Minibinder design against a VanZ-like domain-containing protein

A phenylalanine, the first in a run of three, sat midway along a largely hydrophobic helix of the target, a VanZ-like domain-containing protein from an unclassified Novosphingobium. All structures and binding effects here were computed rather than measured.

Target sequence: MDFFSQYHELKEALVAAMGQSHALMHVHAGLAIYVLFQLVWGTRRGSVPALLCVFFFEAFNEVCDRLFYGSWRGGDTLRDVLLTMLWPSVLVATSHLRRWSWNRRARRLREGQMLSAQVAHRAARAAAPSFTA

Starting minibinder: SEVKEKFASYVEQMAPLFKKIMPTMAKMKANDDEPDDEDDAKLLSLHGEFAKILAKFLALADENPGLFKEFFAEQLAQ

Co-folded model of the target and the binder:
Amino acid sequence: MDFFSQYHELKEALVAAMGQSHALMHVHAGLAIYVLFQLVWGTRRGSVPALLCVFFFEAFNEVCDRLFYGSWRGGDTLRDVLLTMLWPSVLVATSHLRRWSWNRRARRLREGQMLSAQVAHRAARAAAPSFTA
Amino acid sequence: SEVKEKFASYVEQMAPLFKKIMPTMAKMKANDDEPDDEDDAKLLSLHGEFAKILAKFLALADENPGLFKEFFAEQLAQ
């Protein structure tokens, strides 16, 4: 039994053990890979690398399925990709929108603080005694 | 064959996209405290381009399942 047959049998055993459809297995697998990569990668934000890891795992799975079956099984590839990528994509998009909003607010606050410091500095210089040789 | 040449062409188109991913990911990890939206956009763009080519590759594989297996076996033998 070659690797691709063993991989297929493992996937079928997991689907049976979970009591779920192959479609739901893809949703769970996408989230599981995303979370595991994020934990190993160890960053506090920016999960696009994790999203790409999920994508490449799904691409690998689709190649393995074709090598095992020797033929295409209808429209399953597009559905499987969309289901695997769905929630990781939502998490990444949400994280970026929140970060973008926070960064814009923080930048505006710092720019206002720098401007206020410049005004105070000019006022202090203008109030300082003038000395002539 | 002409079909196998198309398989090889798709792989050659995908390979440089894949090779750009690792240094971009390394840059993003080094800059975790100040994320650059351009790096995220670059990875998402690479993902999109790779996915388009992969879809064509898999569609060709679905039309030619025997040649796909032969192509893949030949690549592993190298």

Each trial mutated the template, meaning the best binder so far. The starting design had no reliably modelled position on the target.

Trial 1. H47→L, I53→V and L60→E, all in binder helix 2, were predicted to boost binding greatly and were carried forward. The binder now took a defined position, with L47 against target L52 and F55. V53 and E60 made no lasting contact. Leucine plausibly suited this nonpolar patch better than histidine, although its effect was not isolated.

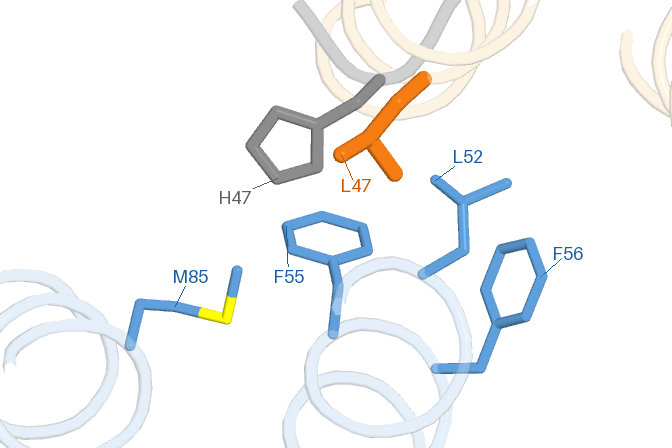
H47→L with target L52, F55, F56 and M85, showing the old side chain in gray, the new one in orange and target residues in blue. Throughout, dashed lines are the polar contacts of just the one model drawn; the discussion ignores those that don't recur across predictions.

Trial 2. With D32→P and P35→D in the loop after helix 1, predicted binding was stronger, and this became the template. D32 had leaned on target R44 and hydrogen-bonded with it. P32 kept the bond from its own backbone and rested against target T43. P35 had contacted target R44 and R99, whereas D35 only grazed R99. Moving the proline may have favored a better-fitting loop shape.

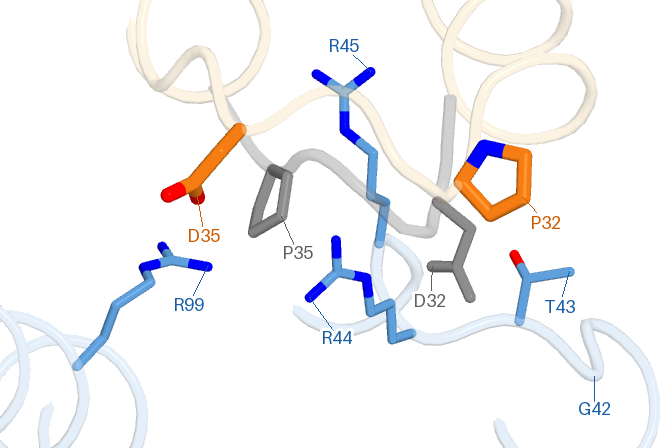
D32→P and P35→D with target G42, T43, R44, R45 and R99.

Trial 3. D35→E and L47→W were expected to reduce affinity sharply and were dropped. Loop position 35 stayed marginal. W47 retained target L52 and F55 but exchanged F56 for L51 and M85, while binder M25, F57 and L58 lost contacts. The bulky indole may have pushed the surfaces out of register.

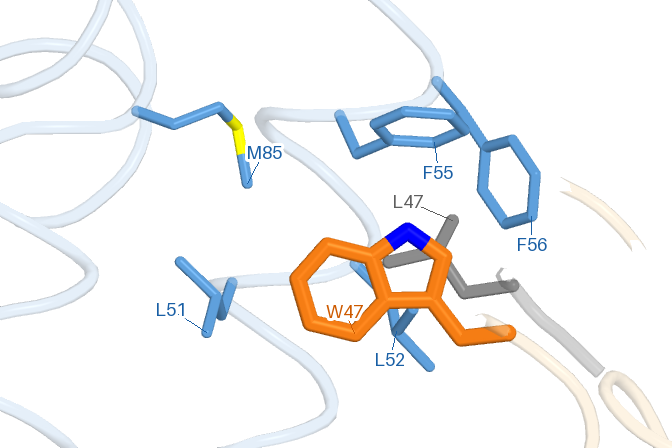
L47→W with target L51, L52, F55, F56 and M85.

Trial 4. The variant with I21→R in helix 1 and F68→R in helix 3 was predicted to bind far more weakly, so the template stood. Binder I21 and F68 had lain against target L52 and L67, respectively, and the variant could not be placed reliably. Burying charges against leucines was probably costly.

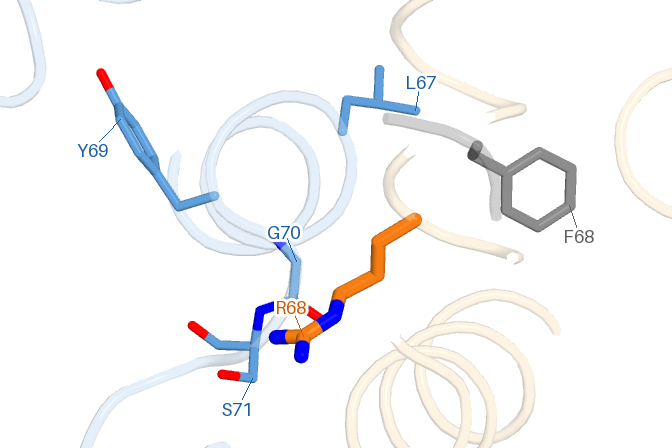
F68→R, overlaid on the template's pose, with target L67, Y69, G70 and S71.

Trial 5. After L44→I, L47→P and L76→E, predicted affinity decreased steeply, and none was kept. In helix 2, L44 had met target V48, and L47 had covered target L52, F55 and F56. In helix 3, L76 had met target F68. No dependable binding mode remained. Proline may have disrupted helix 2, although the other mutations could have contributed.

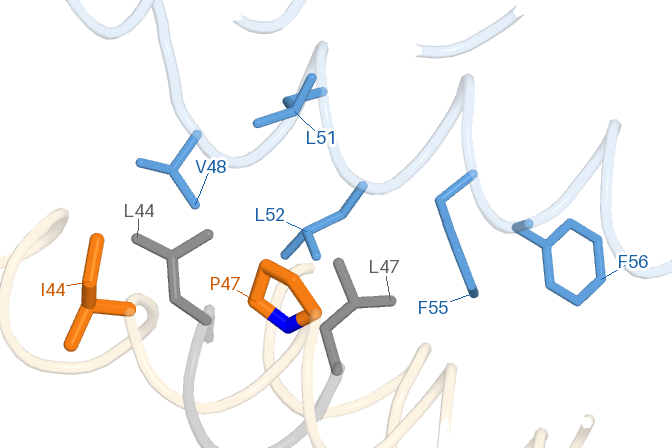
L47→P and L44→I with target V48, L51, L52, F55 and F56.

Trial 6. F18→M in helix 1 and E34→W in the loop left predicted binding about the same and were not adopted. Methionine touched target F56 as phenylalanine had, suggesting that a ring was unnecessary there. W34 gave up a salt bridge to target R45 without replacing it, so that bridge appeared dispensable.

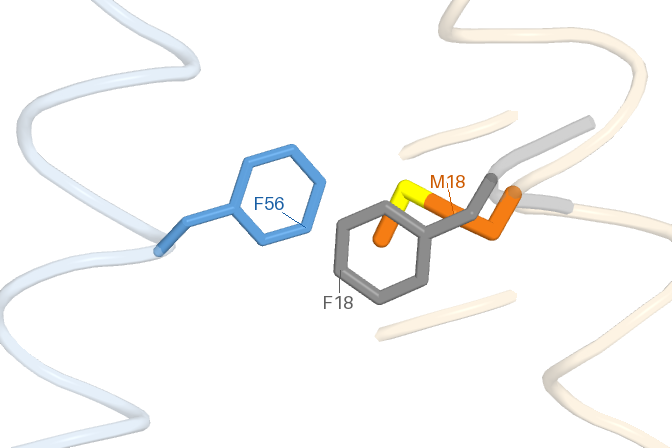
F18→M beside target F56.

Trial 7. With K69→V and F72→W in helix 3, predicted affinity hardly changed, and the template stayed. Both positions held on to target L67 but lost target F68, and position 69 also lost target Y69. New contacts from binder D62, P65 and F68 may have offset these and other losses.

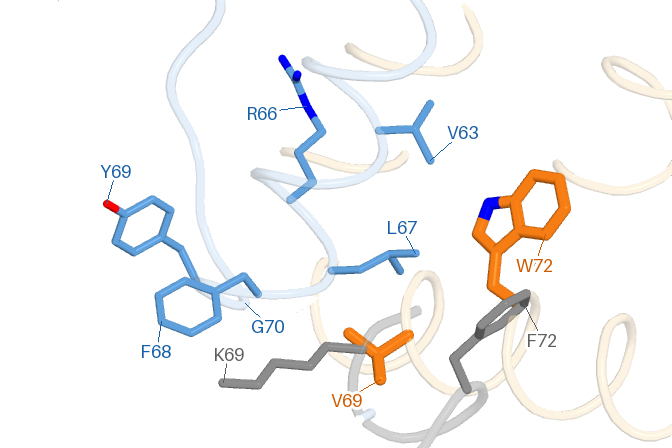
K69→V and F72→W with target V63, R66, L67, F68, Y69 and G70.

Trial 8. P16→A, L47→H and F57→L were predicted to diminish binding and were discarded. Position 16 in helix 1 made no stable contact either way. In helix 2, H47 still reached target L52 and F55 but not F56, and L57 lost the phenylalanine's contact with target V63. Poorer nonpolar coverage at either position could explain the decline.

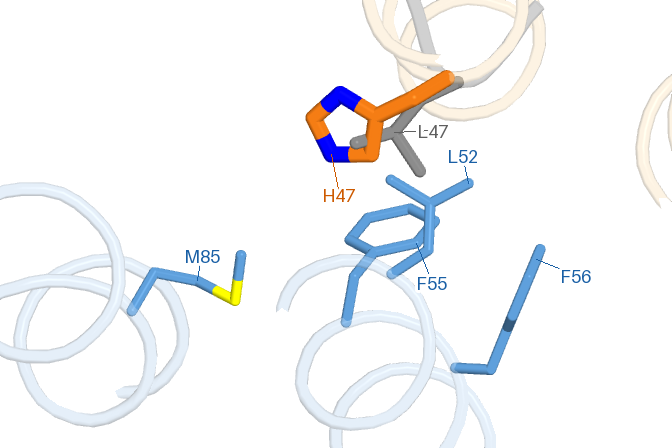
L47→H with target L52, F55, F56 and M85.

Trial 9. The design carrying P23→A in helix 1 and D33→T in the loop was predicted to bind more tightly and became the template. D33 had brushed target R44, but P23 and both new residues lacked steady contacts. Elsewhere, binder F68 gained target V63 and R66, and binder K69 hydrogen-bonded to the backbone of target L67, while binder F57 and L58 lost contacts. Removing a helical proline may have helped indirectly by changing how the binder sat.

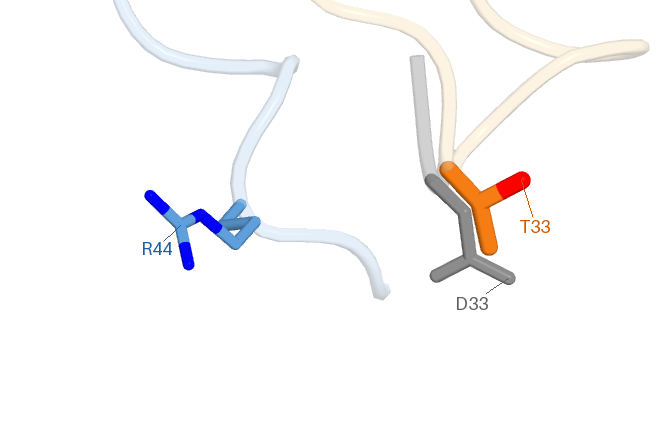
D33→T beside target R44.

Trial 10. L54→S and K69→V made predicted binding much weaker and were not kept. L54 in helix 2 had nestled against target F55 and A59, and K69 had held target L67. The binder shifted, leaving both new residues disengaged. Since K69→V was tolerated in trial 7, the small, polar serine was the likelier cause, though K69 had since gained its hydrogen bond.

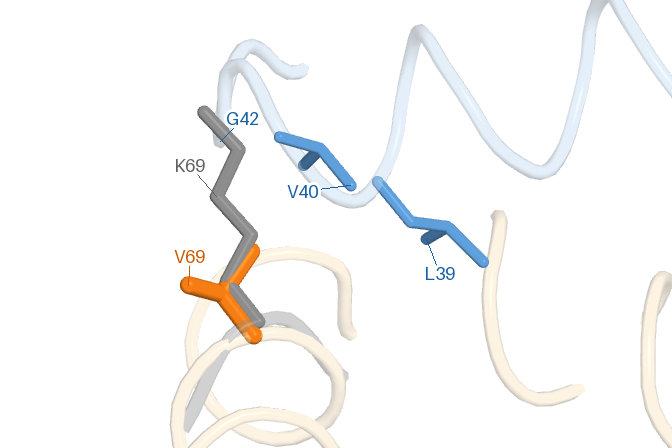
K69→V, with the old binder overlaid on the new pose, near target L39, V40 and G42.

Trial 11. With K29→W and L58→V, predicted affinity decreased greatly, leaving the template unchanged. K29 in helix 1 had lain along target W41 and hydrogen-bonded to its backbone, while L58 in helix 2 had met target R66. The variant had no convincing placement. Tryptophan probably could not reproduce lysine's flexible reach, and the shorter valine also tends to suit helices less well.

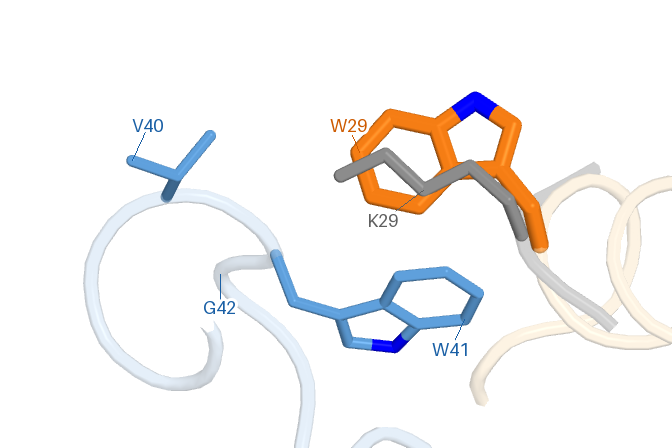
K29→W, overlaid on the template's pose, with target V40, W41 and G42.

Trial 12. L58→Q, D62→Y and K69→Y were expected to reduce affinity markedly and were set aside. Y69 preserved the lysine's interactions with target L67. However, Q58 left target R66, and Y62 traded helix 2's salt bridge with that arginine for contact with target W72 and R73. Binder F68 also lost the arginine, whose release was a plausible cause.

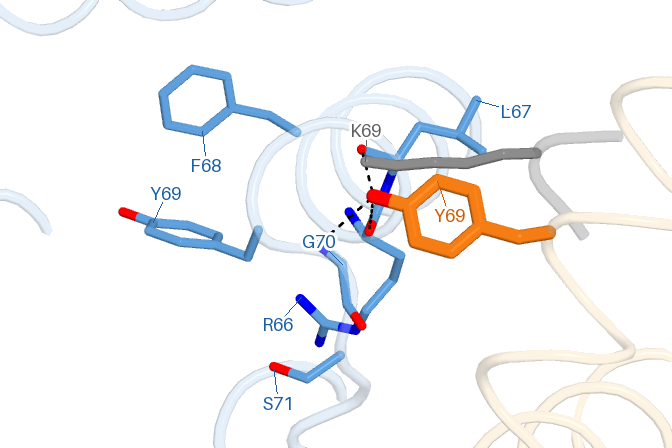
K69→Y with target residues R66 through S71.

Trial 13. For L44→W in helix 2 and P65→Q in helix 3, predicted binding was far weaker, and the template remained. W44 kept target V48 and added L51, while Q65 stayed against target G70. Binder I21 lost target L52, perhaps because tryptophan acted as a wedge, but these modest changes did not fully explain the drop.

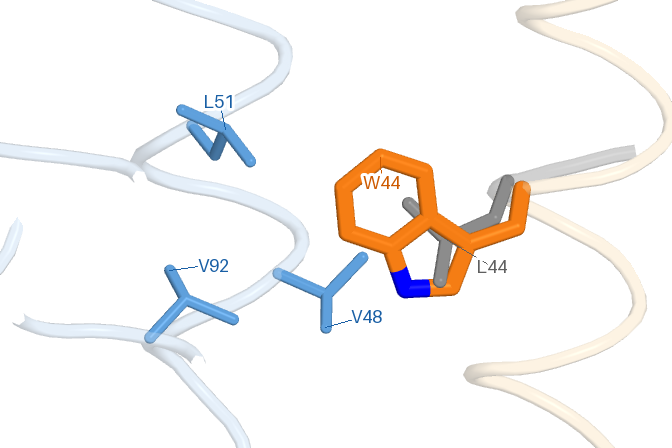
L44→W with target V48, L51 and V92.

Trial 14. D36→V and D62→W were predicted to diminish binding severely and were dropped. Loop residue D36 had only skimmed target R45 and R99, whereas D62 had formed the salt bridge with target R66. No trustworthy complex emerged. As in trial 12, replacing that acid with a large aromatic was a suspect, though never tested alone.

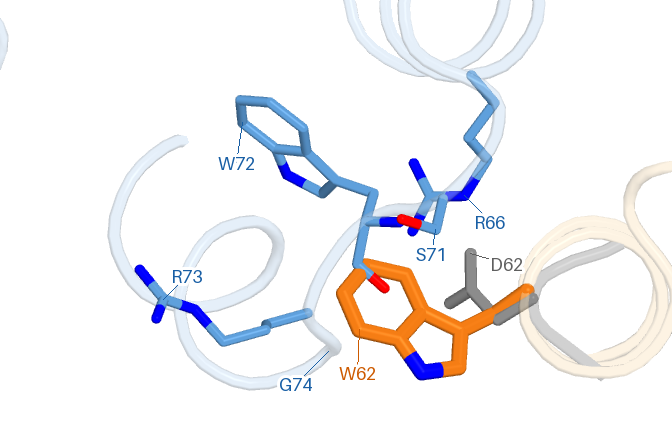
D62→W, overlaid on the template's pose, with target R66, S71, W72, R73 and G74.

Trial 15. The variant with K29→Y, D39→N and A61→Q was predicted to bind much more weakly and was discarded. K29 had bonded to target W41. In helix 2, D39 had paired with target R45, and A61 had scarcely reached target R66. The variant's position was uncertain. Losing the lysine's hydrogen bond or the aspartate's charge may have loosened the grip on the target's loop.

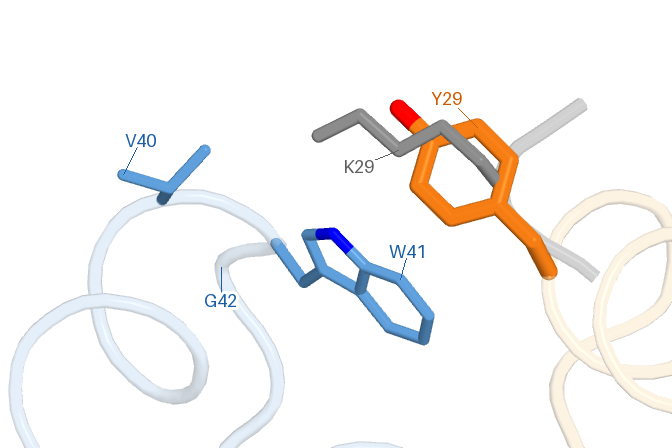
K29→Y with target V40, W41 and G42.

Trial 16. L47→K and F50→D in helix 2 were expected to reduce affinity greatly, so neither was retained. L47 had covered target L52 and F55, and F50 had covered target F55 and F56. No settled arrangement was found, probably because this nonpolar patch could not repay the cost of stripping water from charged groups.

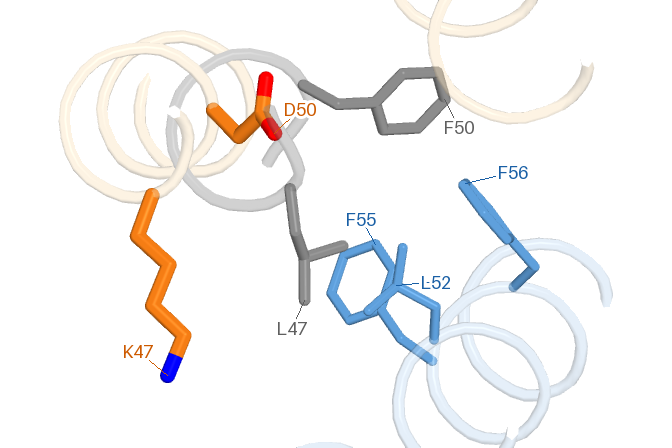
L47→K and F50→D, overlaid on the template's pose, with target L52, F55 and F56.

Trial 17. With E34→K, D37→S and L43→F, predicted affinity decreased sharply, and the template stood. Loop residue E34 had lightly touched target R45, and D37 in helix 2 had grazed target H96 and R99. L43 had fitted among target V48, P49 and L52. The variant lacked a credible placement. Phenylalanine may have crowded that niche, or the loss of negative charge near the arginines may have mattered.

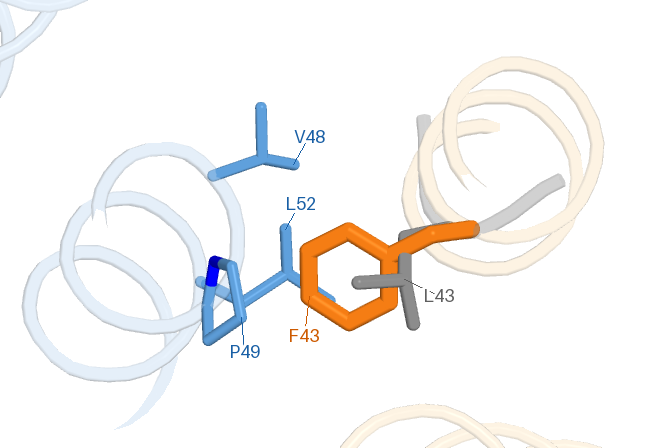
L43→F, overlaid on the template's pose, with target V48, P49 and L52.

The best design came from trial 9 and was predicted to bind far more tightly than the start, with a confidently modelled interface. It carried P23→A, D32→P, D33→T, P35→D, H47→L, I53→V and L60→E.

Final sequence: SEVKEKFASYVEQMAPLFKKIMATMAKMKANPTEDDDEDDAKLLSLLGEFAKVLAKFLAEADENPGLFKEFFAEQLAQ

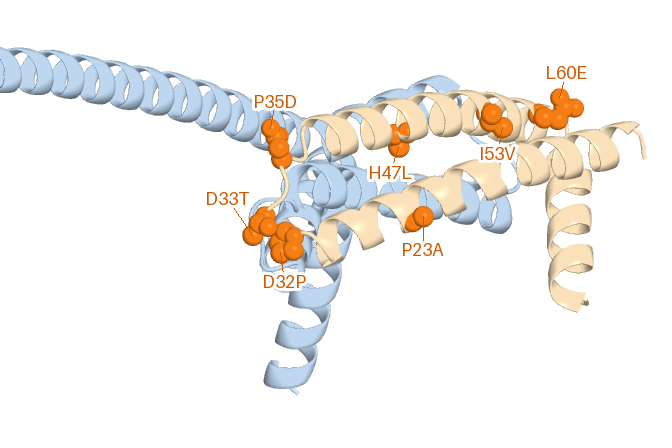
The final complex, with the target pale blue, the binder pale orange and side chains that differ from the start as orange spheres.

The predictions favored a closely fitting nonpolar face. Binder L43, L44, L47, F50 and L54 covered the target helix from V48 to A59, supported by binder F18, I21, M25 and M28, while binder F68 and F72 met target L67. Polar interactions flanked the core: binder K29 with the backbone of target W41, and binder D39 and D62 with target R45 and R66, respectively.

Most evidence came from combined mutations, so preferences at single positions remained inferences. Binder positions 18, 34, 69 and 72 tolerated some change. The predictions favored keeping the lysine at 29 and the acids at 39 and 62. They argued against charged or polar residues in the nonpolar face, bulky aromatics at 43, 44 and 47, and proline at 23 or 47.